# Editing a minibinder against a putative restriction endonuclease domain-containing protein

The target is a putative restriction endonuclease domain-containing protein from Actinomycetes.

Target sequence: MRDRIIVEYFQELRPPEGARAELLQGTIVIAPSSGAIHDGNVSAVVNQLPRTCWSGVTSQSVDMLEGSSVPVPDVVVAERAARVERGALMPSQAVTALVEVVCARSVYRDYLIKGSIYAAAKVPAYLIIDPVMAQCVLFTEPTGHGEDADYRCRRITAVGDSTPLEPVGIELDTSEFAVYENVRPHRYP

Starting binder sequence: SKPLTPEERLEAHKIYLESLKDQINAAIRDWEDLKAAGDTKGAITYYIILKNLIDEYQAIIDRLSQ

Structure prediction before any mutation:
Amino acid sequence: MRDRIIVEYFQELRPPEGARAELLQGTIVIAPSSGAIHDGNVSAVVNQLPRTCWSGVTSQSVDMLEGSSVPVPDVVVAERAARVERGALMPSQAVTALVEVVCARSVYRDYLIKGSIYAAAKVPAYLIIDPVMAQCVLFTEPTGHGEDADYRCRRITAVGDSTPLEPVGIELDTSEFAVYENVRPHRYP
Amino acid sequence: SKPLTPEERLEAHKIYLESLKDQINAAIRDWEDLKAAGDTKGAITYYIILKNLIDEYQAIIDRLSQ
Repeated sequence: MRDRIIVEYFQELRPPEGARAELLQGTIVIAPSSGAIHDGNVSAVVNQLPRTCWSGVTSQSVDMLEGSSVPVPDVVVAERAARVERGALMPSQAVTALVEVVCARSVYRDYLIKGSIYAAAKVPAYLIIDPVMAQCVLFTEPTGHGEDADYRCRRITAVGDSTPLEPVGIELDTSEFAVYENVRPHRYP
Repeated sequence: SKPLTPEERLEAHKIYLESLKDQINAAIRDWEDLKAAGDTKGAITYYIILKNLIDEYQAIIDRLSQ
């Protein structure tokens, strides 16, 4: 059997209408479509990226190369020259930062599963926008290998405060980020 | 890259079916917990997720029978 059969199979897959598919550590995960708060926060991040140097791509599949993972992060931040054609996989080495916007159903996946995957791929920065807890969490300094990979550093800021997006070299204005009201808190990070 | 062989595709289908079964079981547990907590909106959301997972599971089963 070839090494990356599940990755090739995943690329042929057509997810159910109204759902999205990701390949996470060899497992094809089906998630529902996002809502207005999620999509608005994604747009708010993309709109702040300096377009002369950076691209912020939504719906971009990233090949993590090791561990049979092809996530579709909410925003993939890369230098403009690193963009790929629509429908192609972007290699993780071309990624400068990844952004995920959390909802109540994705907390474990975004904080733990994707945190490990992105660190293992040596993605320099992983930013979580968390409208459930009204916080932003920036993970940097990926270390370790495989399932033991983690980010060495984290920085938590409140929605409403400026939050850095390193190594992109900008400060995100989070004052217009929407948050959920009357929702059950979680304990992550 | 080469197209998957029939043997490779069968193996990938089985891997995917096991993943879908696990996700279905997890979604059922989450749906039951949300109902017990009285979270009607959450329960409806997980019902939709569950329907999507079951439909996909059946679609893959149908492909194996062809």

All structures and binding effects described here come from computational prediction, not from laboratory measurement.

## D33E

Binder D33, in the first helix, has no steady contact with the target. After D33E, the modelled interface is plausibly about as stable as before. The longer glutamate finds no partner either, which may explain the indifference. The starting design remains the current lead.

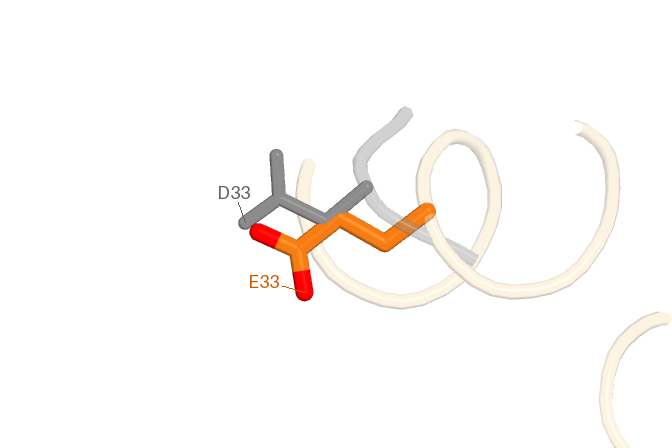
Close-up of D33E, with the old side chain gray and the new one orange; target residues, blue in these close-ups, are too distant to appear here. Each close-up shows one of several predicted models, with close polar atoms joined by dashes; the discussion ignores those that don't recur across predictions.

## E8L

Binder E8, in the first helix, rests against target M1 and I5 and forms a salt bridge with target R2. The E8L variant is predicted to engage the target less strongly than the current lead. Leucine keeps only the I5 contact, while binder E11 takes over the bridge to R2. That replacement apparently cannot make up for removing the glutamate, and E8 stays.

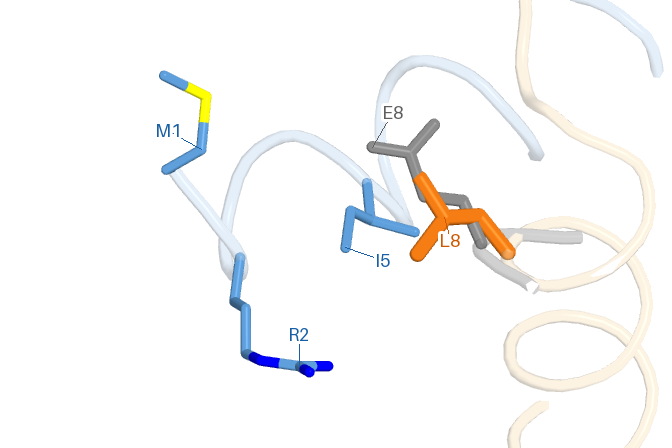
E8L with target M1, R2 and I5.

## E8V

The same binder glutamate, with its contacts to target M1, R2 and I5, now becomes valine. Under E8V, predicted affinity falls sharply. Valine also touches only I5, and no substitute salt bridge appears. Its short, branched side chain suits a helix poorly, which may add to the cost. The edit is dropped.

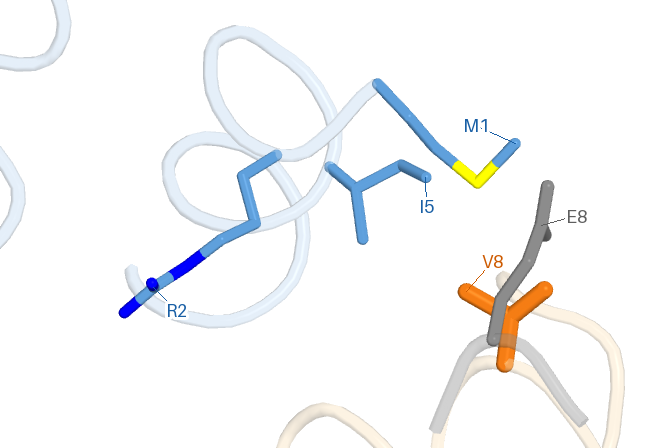
E8V with target M1, R2 and I5.

## H13V/Y16H

In the binder's first helix, H13 lies against target Y9 and hydrogen-bonds to it, while Y16 contacts target Y9, L13, I28 and I30. Swapped into the current lead, H13V/Y16H impairs predicted binding.

V13 still touches Y9, but the hydrogen bond now comes from H16, which does not reach I30. Added contacts from binder E8 to target R2 and binder S19 to target I28 do not rescue the variant. A smaller, more polar ring probably covers this hydrophobic patch less well, though the effects of the edits cannot be separated. Neither is kept.

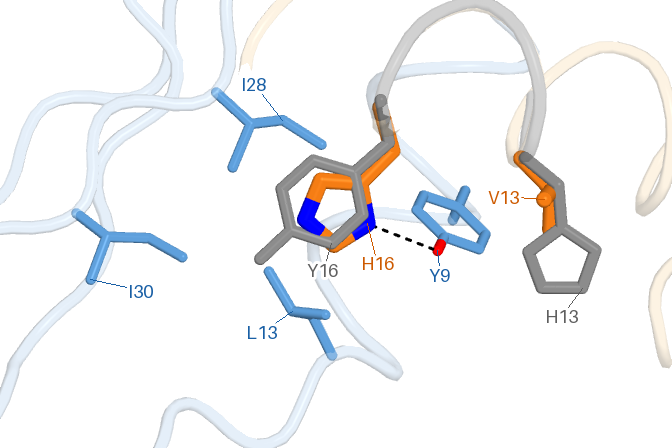
H13V/Y16H with target Y9, L13, I28 and I30.

## T45K/N52Q

Both positions lie in the binder's second helix. T45 only grazes target R105, and N52 brushes the target loop from P16 to A19. One would expect the T45K/N52Q variant to bind more tightly than the current lead.

K45 lies against target P32, while Q52 meets target P16 and hydrogen-bonds to the backbone of E17. Binder D30 also gains a salt bridge with target R105. Longer side chains seem to span gaps that the originals left open, although neither edit can be credited alone. This variant becomes the current lead.

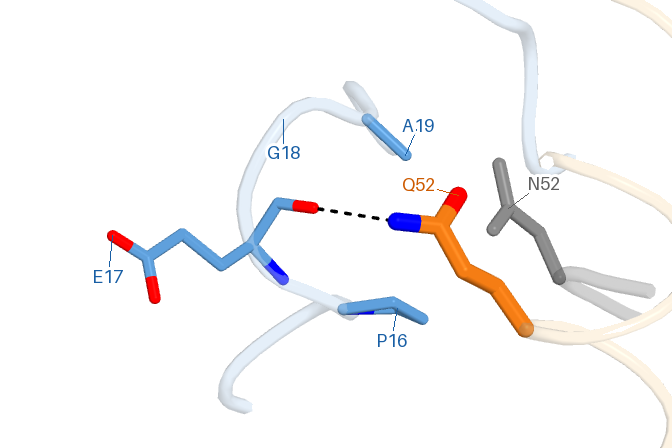
N52Q with target P16, E17, G18 and A19.

## E56D

Binder E56, further along the second helix, lightly touches target L13, R14 and P16. For predicted binding, E56D is detrimental. The shorter aspartate makes no steady contact. Binder K45 also loses target P32, and binder Q52 loses its hydrogen bond to target E17. Since the charge is unchanged, reach or a small shift in the helix's seating is the likelier cause. E56 stays.

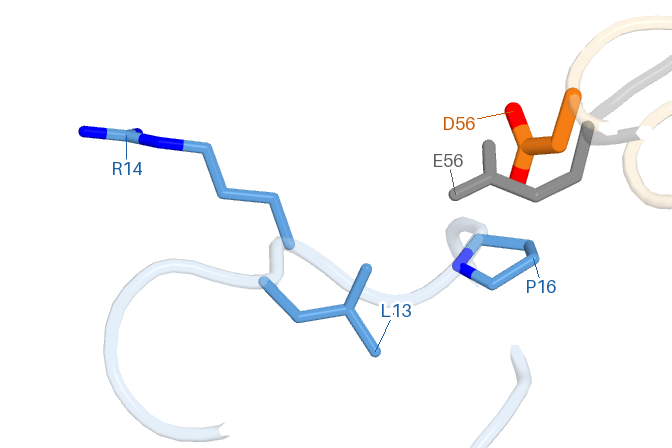
E56D with target L13, R14 and P16.

## E8R

In the current lead, binder E8 touches just target I5. After the charge reversal E8R, the modelled interface is plausibly much less stable. Arginine retains I5 and even forms a salt bridge with target D3, so the contacts alone do not explain the drop. A positive charge may be unwelcome near target R2 and R4, which would fit glutamate outperforming the neutral replacements too. The edit is discarded.

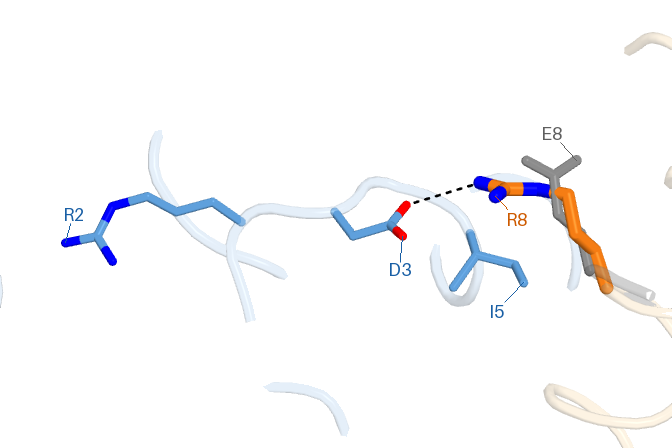
E8R with target R2, D3 and I5.

## L34F

Binder L34, late in the first helix, leans on target R105. The L34F variant is predicted to engage the target more strongly than the current lead. Phenylalanine has the same partner, but an aromatic face can offer arginine broader packing and a cation–π interaction, a possible source of the gain. L34F joins the current lead.

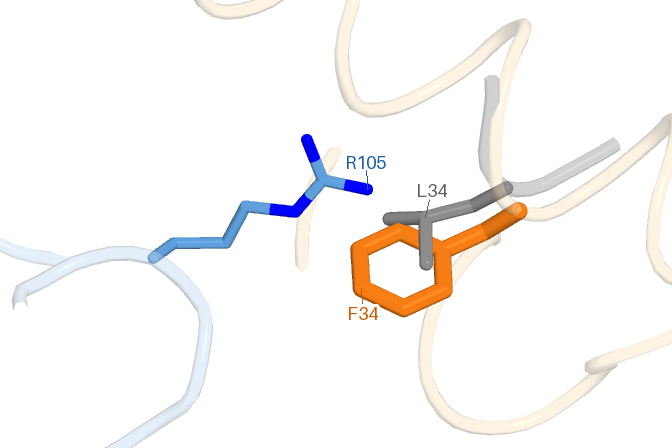
L34F with target R105.

## Y16W/Q23A

Binder Y16 contacts target Y9, L13 and I28. Binder Q23, on the same helix, touches target V29 and hydrogen-bonds to the backbone of target I28 and I30. Under Y16W/Q23A, predicted affinity drops steeply.

The variant cannot be placed reliably on the target, so its contacts are unknown. Alanine cannot make glutamine's side-chain hydrogen bonds to the strand, and tryptophan needs more room than tyrosine. Either could contribute, and both are set aside.

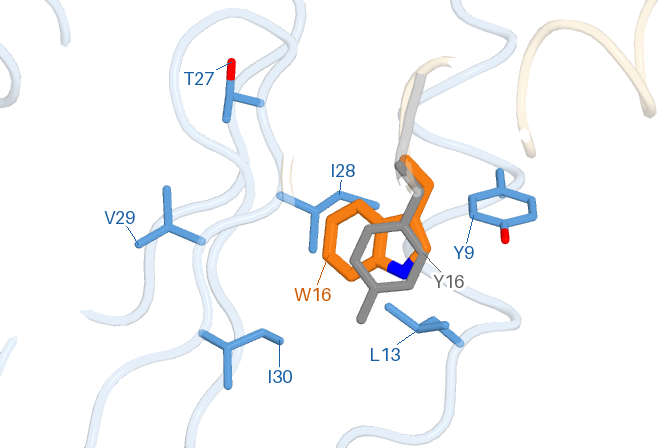
Y16W, with the variant laid onto the earlier design's pose, beside target Y9, L13, T27, I28, V29 and I30.

## I49F

Binder I49, in the second helix, rests against target P32. Introduced into the current lead, I49F boosts predicted binding. The ring extends across target I30, A31 and P32, although binder Q52 loses its contact with target P16. Wider coverage of this nonpolar stretch probably outweighs that loss. I49F is carried forward.

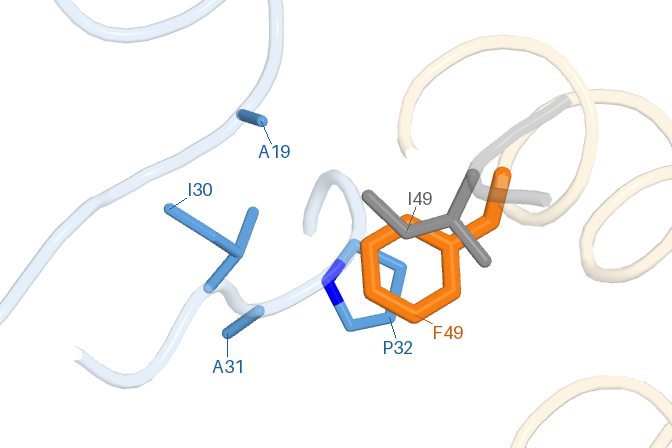
I49F with target A19, I30, A31 and P32.

## L4F

Binder L4, in the loop before the first helix, sits against target I5, E8 and Y9. One would expect the L4F variant to bind more weakly than the current lead.

Phenylalanine keeps those partners and adds target R2. Binder P3 and E8 also gain hydrogen bonds involving R2, and binder E8 touches target M1. These extra contacts do not explain the result; perhaps the rigid ring fits less comfortably against the target helix. L4 stays.

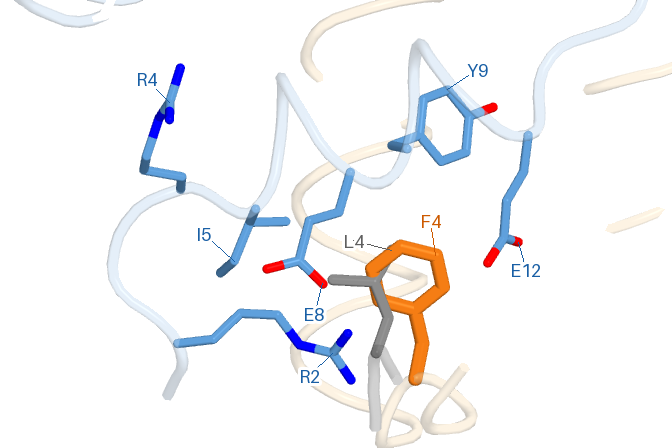
L4F with target R2, R4, I5, E8, Y9 and E12.

## Y16W

Binder Y16, still touching target Y9, L13 and I28, is now changed on its own. For predicted binding, Y16W is detrimental.

Tryptophan adds target I30, and the binder's N-terminal region gains contacts with target M1 and R2. However, binder L4 loses target I5 and binder E56 loses target P16, suggesting that the larger ring shifts the binder's seating. The decline is milder than with Y16W/Q23A, which points to a role for Q23, although the current lead has since acquired I49F. Y16 is retained.

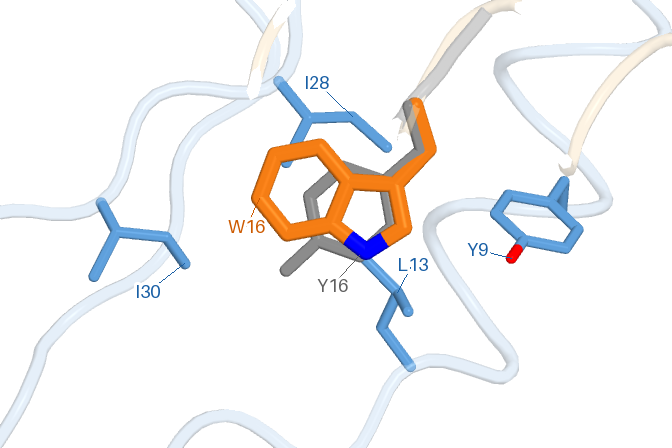
Y16W with target Y9, L13, I28 and I30.

## K2D

Binder K2, in the N-terminal loop, makes a backbone hydrogen bond to target R4. After K2D, the modelled interface is plausibly about as stable as before. Aspartate keeps the bond, and a contact made through the backbone probably depends little on side-chain charge. The current lead is unchanged.

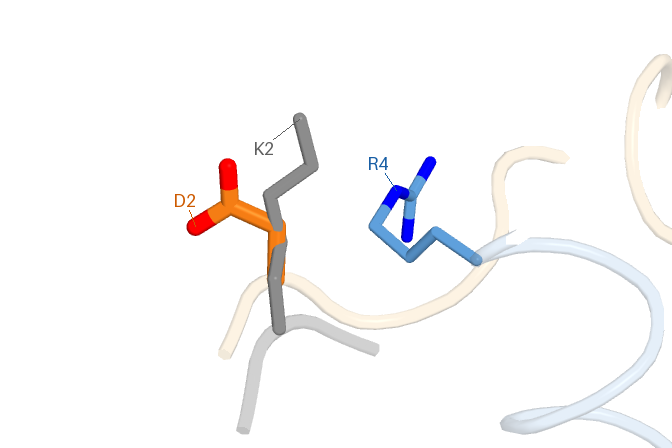
K2D with target R4.

## L20I

Binder L20, in the first helix, makes only glancing contact with target I30. The L20I variant is predicted to engage the target about as strongly as the current lead. Isoleucine is equally marginal, so rearranging the branch seems to bury little new surface. L20 stays.

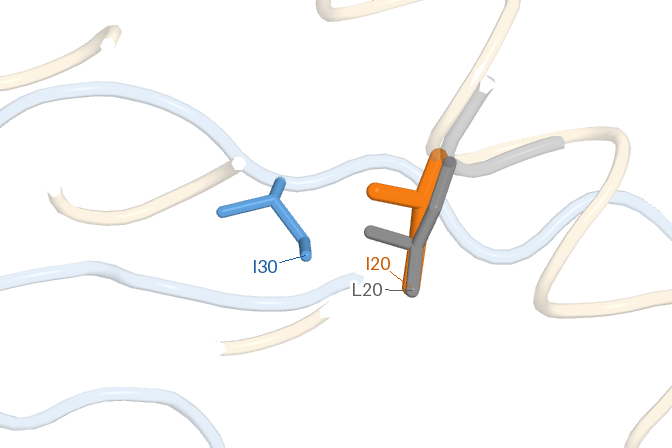
L20I with target I30.

## D33V

In the current lead, binder D33 forms a salt bridge with target R105. Under D33V, predicted affinity hardly moves. Valine makes no steady contact, so the bridge appears dispensable, perhaps because binder D30 also pairs with R105. The edit is not adopted.

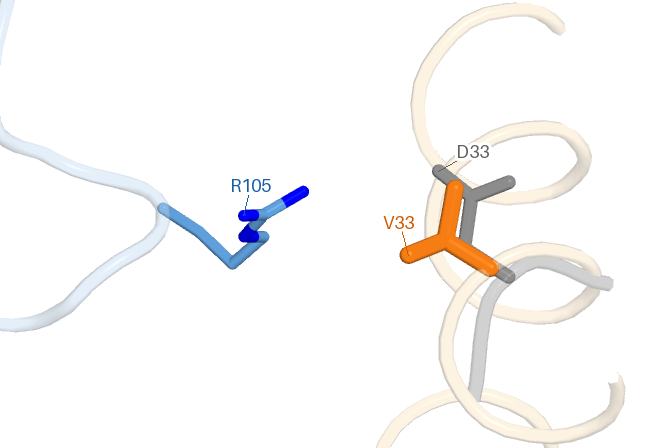
D33V with target R105.

## The resulting design

The best design carries L34F, T45K, I49F and N52Q. It is predicted to bind far better than the starting design, with a confidently modelled interface.

Final binder sequence: SKPLTPEERLEAHKIYLESLKDQINAAIRDWEDFKAAGDTKGAIKYYIFLKQLIDEYQAIIDRLSQ

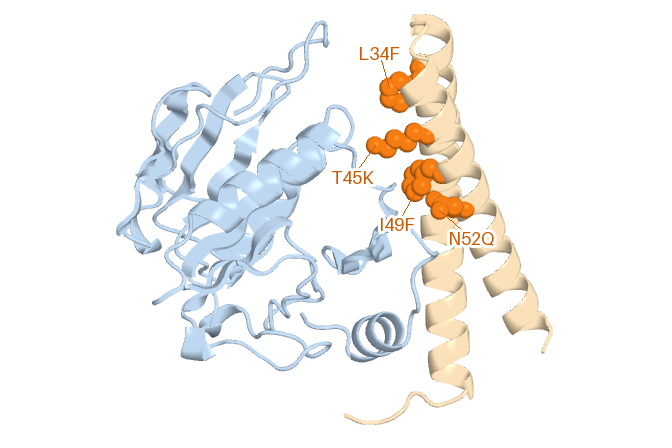
The whole final complex, with the target pale blue, the binder pale orange and the side chains that differ from the start as orange spheres.

## What this target wants from a binder

Along the target's N-terminal helix, the predictions favor leucine at binder position 4 and glutamate at position 8, which finally pairs with target R4. Binder R9 bridges to target E12, and binder A12 and H13 meet target Y9. Tyrosine is the preferred ring tested at position 16, against target Y9, L13 and I28. Binder S19 and Q23 supply hydrogen bonds to the target strand's backbone, though neither is tested alone.

Aromatic side chains are favored at binder position 49, over target I30 to P32, and at position 34, against target R105 alongside binder D30 and Y46. Binder L53 also covers target I30. Long polar side chains suit the target's loops: K45 and Q52 as a pair, reaching the backbones of target S33 and E17, and E56 beside target P16.

The predictions argue against leucine, valine or arginine at binder position 8, bulkier residues at 4 and 16, a shorter acid at 56, and the paired edits H13V/Y16H and Y16W/Q23A. Positions 2, 20 and 33 tolerate the changes tried. Added contacts alone are a poor guide, since several variants gain them and are still predicted to bind more weakly.